Target, a tetracycline repressor-like C-terminal domain-containing protein from Bacteroidota: MTTTKKSTTKKKTITDDHIISVFMDNVLQHNAEPKNVYLFCKDNKIEESDFYTFYGSLDALKQDIWVKFFDNVKGTIEDDENYLTYSNKNKLLTLYFSLIEILTLNRSYVMFALKEEKNMLKNLQQLKTFRNHFKSFIVDMIDTQTSEEDFKVNKIAKPLYVEGAWVEFLFILKFWLDDTSKGFEKTDVMIEKAVKATFDVLNTTPLDSLVDLGKFVWKEKFK

Starting minibinder: MTEKEIFKKLLKIMAAEVEYMLEKVKDDDDEDFKKFLKEGKKLAEKLEKKPSQDSLIKVVYFFT

Predicted structure:
Amino acid sequence: MTTTKKSTTKKKTITDDHIISVFMDNVLQHNAEPKNVYLFCKDNKIEESDFYTFYGSLDALKQDIWVKFFDNVKGTIEDDENYLTYSNKNKLLTLYFSLIEILTLNRSYVMFALKEEKNMLKNLQQLKTFRNHFKSFIVDMIDTQTSEEDFKVNKIAKPLYVEGAWVEFLFILKFWLDDTSKGFEKTDVMIEKAVKATFDVLNTTPLDSLVDLGKFVWKEKFK
Amino acid sequence: MTEKEIFKKLLKIMAAEVEYMLEKVKDDDDEDFKKFLKEGKKLAEKLEKKPSQDSLIKVVYFFT
């Protein structure tokens, strides 16, 4: 029942971006997730029927927030006219730096979402769809670069490298979550060292970079 | 490769990388770092027997 004088004649079309922005603000203002869709919509003057045109649940919304972070990064990369000329190492660096950049712009929400529960595995369940998008992007990166350079990711080993990149991102993400340095400079250094170690392993280069990475993480995280 | 085989290989690779680090730092003075690496290697080797994405995440969180 709409008995208020609030004008519904503003011709305002609600978008998924608006719902996401309101949800993230609501979570941070209350230091808690809304209890259910009804209360979220009521408290934020969103028609519940409009919410359901985009999402079937708050869990679906949370999954899509992460997908939007990834889509933003993809858009930035696709707008970079030079990206296709980058080496695979520089493509991966660009992906990790761009991902951390969008997460840093949303750091308060990301910190809440990933530290809400004591069980870390439960908090990472919201990344399920994001992980699928991430892995697809890595597959496309590998497929673009395998034609001539005889750094060959064979079809049998390709799934291993794709999952390895995801695991590396999780290392970076966890390091960044706990990073308190100015501008998150330590995370930037960690990304550089991690990708260098990864490619030294792939190229059968002596692994001084792996030791360097391990010592850096130990010093900056635990000492 | 099945998903389970991928996760198991990644855990094996993580354990091998830690073993490499241990060998390279065996004469270093930082005994706490060496102990940390030994514990991480042991965890990765244990979780090889239960390969899953959750097992990989547990190893990630141990090292970071």

The site was largely helical and hydrophobic, running from the target's M120, L121 and L124 through L160, V167 and F171 to L210, V211, W218 and F222, with charged residues such as R131, K174 and K215 among them. All three binder helices touched it. Residues numbered up to 64 below are the binder's, and those above 100 are the target's. Structures and binding outcomes alike were computed, and none was measured experimentally. Each trial altered the template, meaning the best design up to that point.

Trial 1, D28W, gave a much worse predicted binder. D28, in the loop after helix 1, had formed a salt bridge with the target's K215. Tryptophan removed the charge and added a large ring, and the variant could not be placed reliably on the target. Either effect may have been responsible.

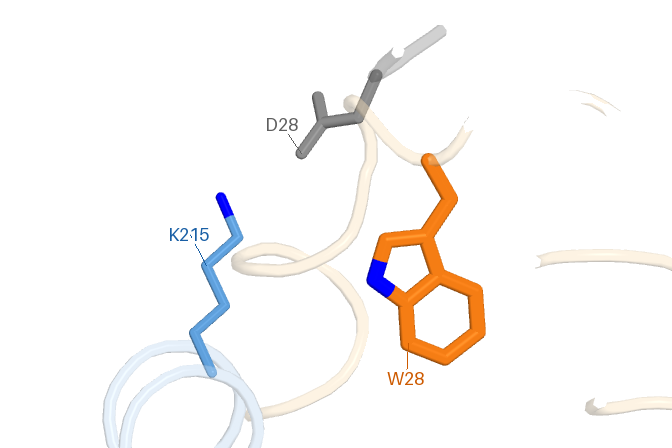
D28W, overlaid on the template's pose beside target K215, with the old side chain gray, the new one orange and target residues blue. The close-ups each come from a single predicted structure, whose polar contacts are dashed; the text goes by what most predictions agree on, which may be fewer bonds.

In trial 2, T64W led to a large loss of predicted affinity. The C-terminal threonine had lain against the target's F171 and K174, its backbone hydrogen-bonded to K174 and K221. Tryptophan also reached F175 but gave up those bonds, and binder Q53 and Y61 lost touch with R131 and L124, respectively. The ring was probably too bulky to fit without shifting helix 3.

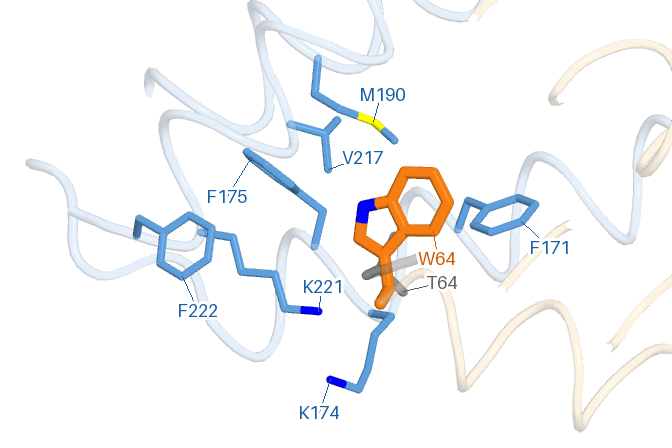
T64W among target residues including F171, K174, F175 and K221.

Against the template, I57K in trial 3 likely lost by a wide margin. I57, in helix 3, had rested on the target's L121 and L124, whereas the lysine variant had no dependable modelled position. Burying a charge between leucines would be costly, which may explain the result.

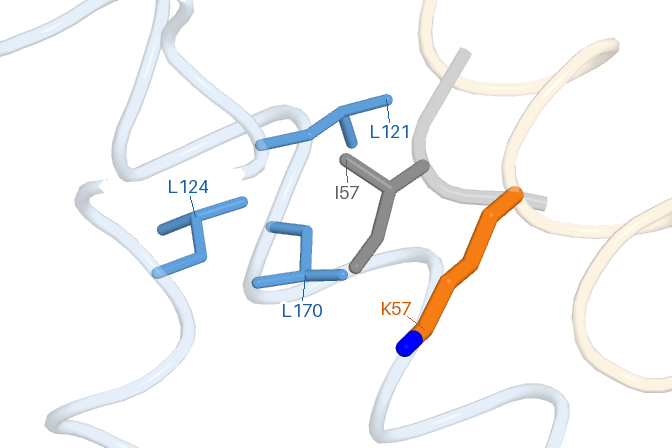
I57K with target L121, L124 and L170.

F33V, in trial 4, appeared strongly detrimental to predicted binding. The phenylalanine in helix 2 had covered the target's G214, K215 and W218, but valine only grazed F222. Binder M21 and L37 came to touch W218, while the D28 salt bridge and the hydrogen bond from binder D30 to W218 disappeared. The ring seemingly filled the space over the glycine and steadied the nearby loop.

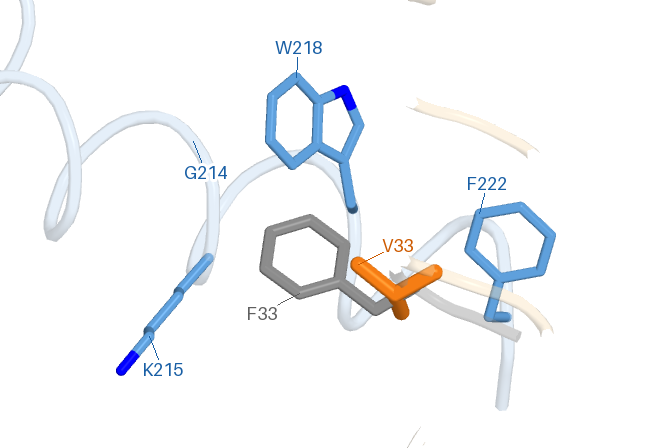
F33V with target G214, K215, W218 and F222.

In trial 5, V25M was likely a setback. This helix 1 valine had only brushed the target's V211 and K215, and methionine made fuller contact with both. The contacts did not explain the loss, though they showed that added packing need not improve a prediction.

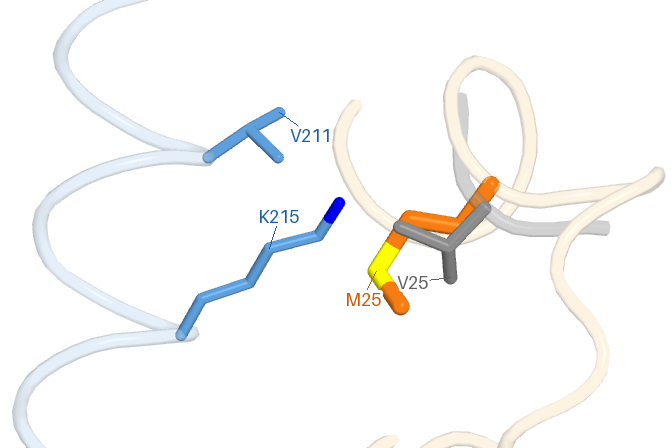
V25M beside target V211 and K215.

Trial 6, K9I, yielded a worse predicted binder. Both side chains lay against the target's L160 from helix 1, so the contacts offered no explanation. Lysine's aliphatic stem may already have been enough for this leucine, and β-branched isoleucine is generally less favorable in a helix.

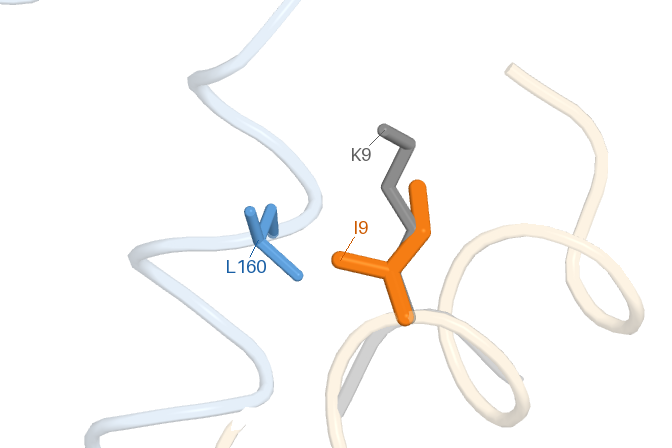
K9I next to target L160.

The F33M variant of trial 7 showed a large drop in predicted affinity. Methionine kept the contact with the target's W218 but not those with G214 and K215. Together with F33V, this suggested that the position needed a broad, flat ring as well as hydrophobicity.

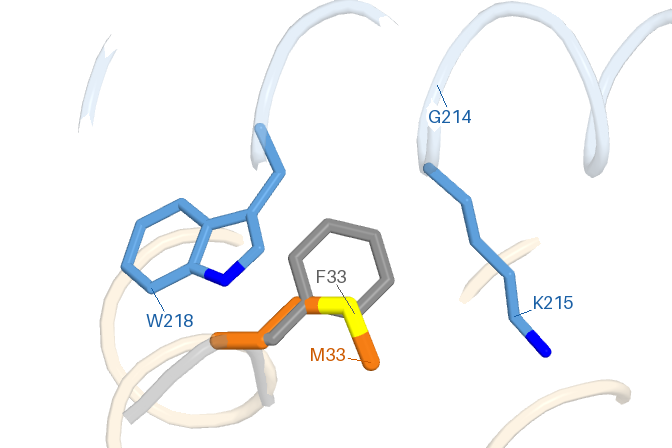
F33M with target G214, K215 and W218.

In trial 8, K24Q, D54E and F63M together likely lost to the template on binding. Position 24 in helix 1 still met the target's V211, and positions 54 and 63 in helix 3 still met L121 and F171. However, binder Y20 lost its hydrogen bond to the L207 backbone. That loss, or the removal of an aromatic partner for F171, may have mattered, but no single change could be blamed.

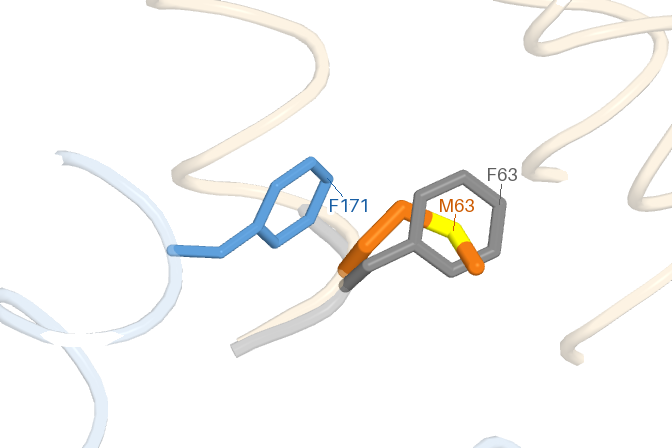
F63M against target F171.

T64V, in trial 9, appeared beneficial to predicted binding, and this variant became the template. Valine kept the packing on the target's F171 and K174 and the backbone hydrogen bond to K221, and it added F175, although the bond to K174 was absent from this model. Exchanging a hydroxyl for a methyl group plausibly suited the aromatic surroundings without the crowding inferred for tryptophan.

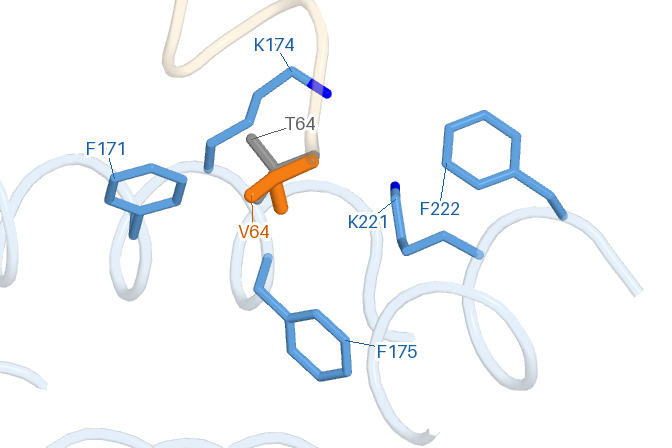
T64V among target F171, K174, F175, K221 and F222.

In trial 10, the combination of K9V, F36I and Y61I was likely a severe setback. The original residues had touched the target's L160 from helix 1, W218 and F222 from helix 2, and M120, L124 and K174 from helix 3. The variant could not be modelled in place with confidence. Putting a β-branched residue in every helix while removing aromatic surface may have been too disruptive, but the effects were not separated.

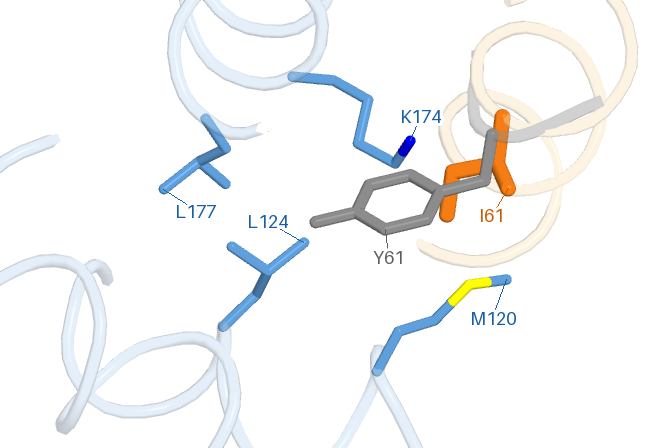
Y61I, overlaid on the template's pose near target M120, L124, K174 and L177.

Trial 11 combined M14E, D28E and L56H and gave a much worse predicted binder. E28 preserved the salt bridge with the target's K215, and H56 in helix 3 still touched V167. In helix 1, however, E14 made no lasting contact where methionine had met F171, and binder F36 parted from F222. Polar groups facing this hydrophobic patch were a plausible cause, though none was tested alone.

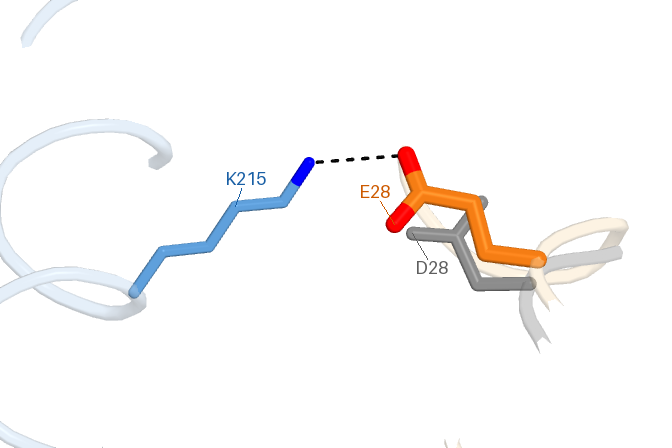
D28E beside target K215.

In trial 12, E17L, Q53Y and Y61L brought a gain in predicted affinity, and all were carried into the new template. L17 in helix 1 offered the target's L210 a nonpolar partner in place of an acid. In helix 3, Y53 stayed against R131 and added a hydrogen bond to W166, while L61 kept M120 and K174 but released L124. Binder K58 and F63 picked up contacts with L121 and F171, respectively, whereas Y20 lost V211 and V64 lost F175. The credit belonged to the set as a whole.

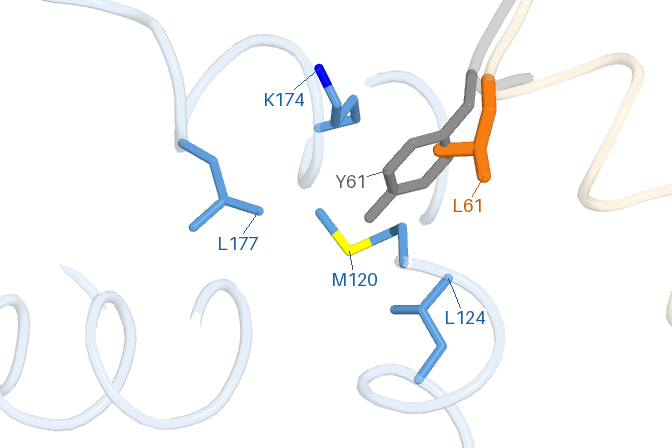
Y61L with target M120, L124, K174 and L177.

Against this template, E19Q, D28M and L61Y in trial 13 likely lost heavily on binding. No reliable placement on the target emerged. E19 in helix 1 had made no persistent contact, and tyrosine at 61 had been accommodated in earlier templates. Suspicion therefore fell on removing the D28 salt bridge with K215, as in trial 1, although this change was not isolated.

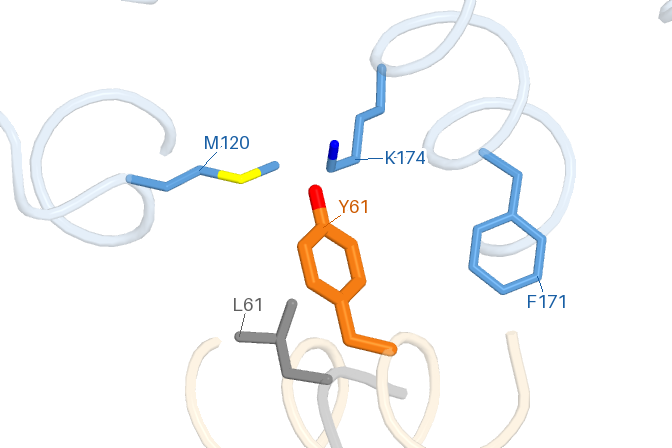
L61Y with target M120, F171 and K174.

In trial 14, L10M, M14H and V64P appeared detrimental to predicted binding. M10 in helix 1 kept the target's L160 and E163 but traded G164 for V167, and H14 scarcely reached F171. P64 touched only K221, without the backbone hydrogen bonds or the packing on F171 and K174. Binder E3 also came near the like-charged E163. Poorer coverage of F171 and the lost bonds may each have contributed.

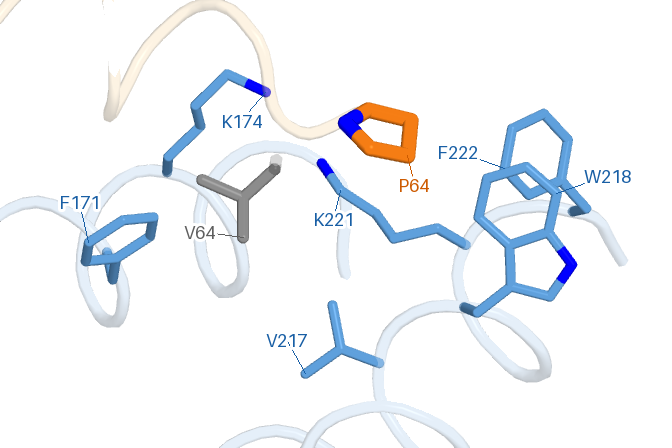
V64P among target residues including F171, K174 and K221.

In trial 15, L17A, F36Y and I57V were likely a wash, and the template was retained. A17 still touched the target's L210, Y36 kept W218 and F222, and V57 held L121 but not L124. Binder Y20 regained V211, and V64 reached F175 and V217. These changes, which preserved nonpolar or aromatic character, seemed tolerated together, though gains and losses may have cancelled.

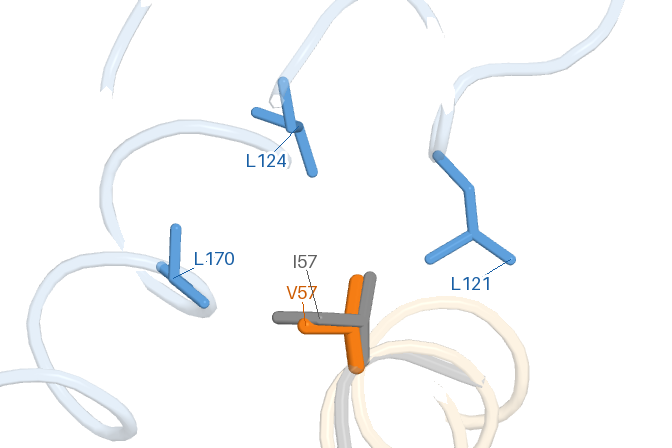
I57V with target L121, L124 and L170.

The best design was that of trial 12, carrying E17L, Q53Y, Y61L and T64V. It had a confidently modelled interface and was predicted to bind better than the starting minibinder.

Final sequence: MTEKEIFKKLLKIMAALVEYMLEKVKDDDDEDFKKFLKEGKKLAEKLEKKPSYDSLIKVVLFFV

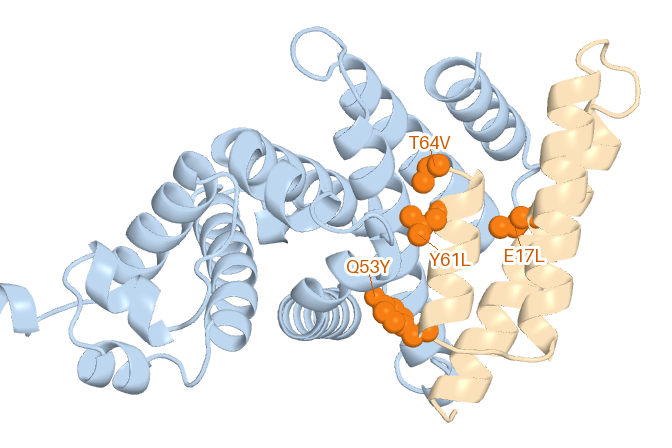
The whole final complex, with the target pale blue, the binder pale orange and side chains that differ from the start as orange spheres.

Overall, the predictions favored closely fitted nonpolar side chains across the site: binder L10 against the target's L160 and G164, M14, V60 and F63 around F171, L56 on V167, and isoleucine or possibly valine at 57 beside L121. They favored phenylalanine at 33 over G214 and W218, an aromatic residue at 36 against W218 and F222, and a compact valine at 64 with its backbone free to hydrogen-bond. L17, Y53 and L61 were favored as a group. The polar features worth keeping appeared to be the D28 salt bridge with K215 and the hydrogen bonds from Y20 to L207, D30 to W218 and Y53 to W166. The predictions disfavored lysine at 57, aliphatic replacements at 33, tryptophan at 28 or 64, and the added hydrophobicity of K9I and V25M. On the weaker evidence of combined changes, polar residues at 14 and 56 and proline at 64 also seemed best avoided.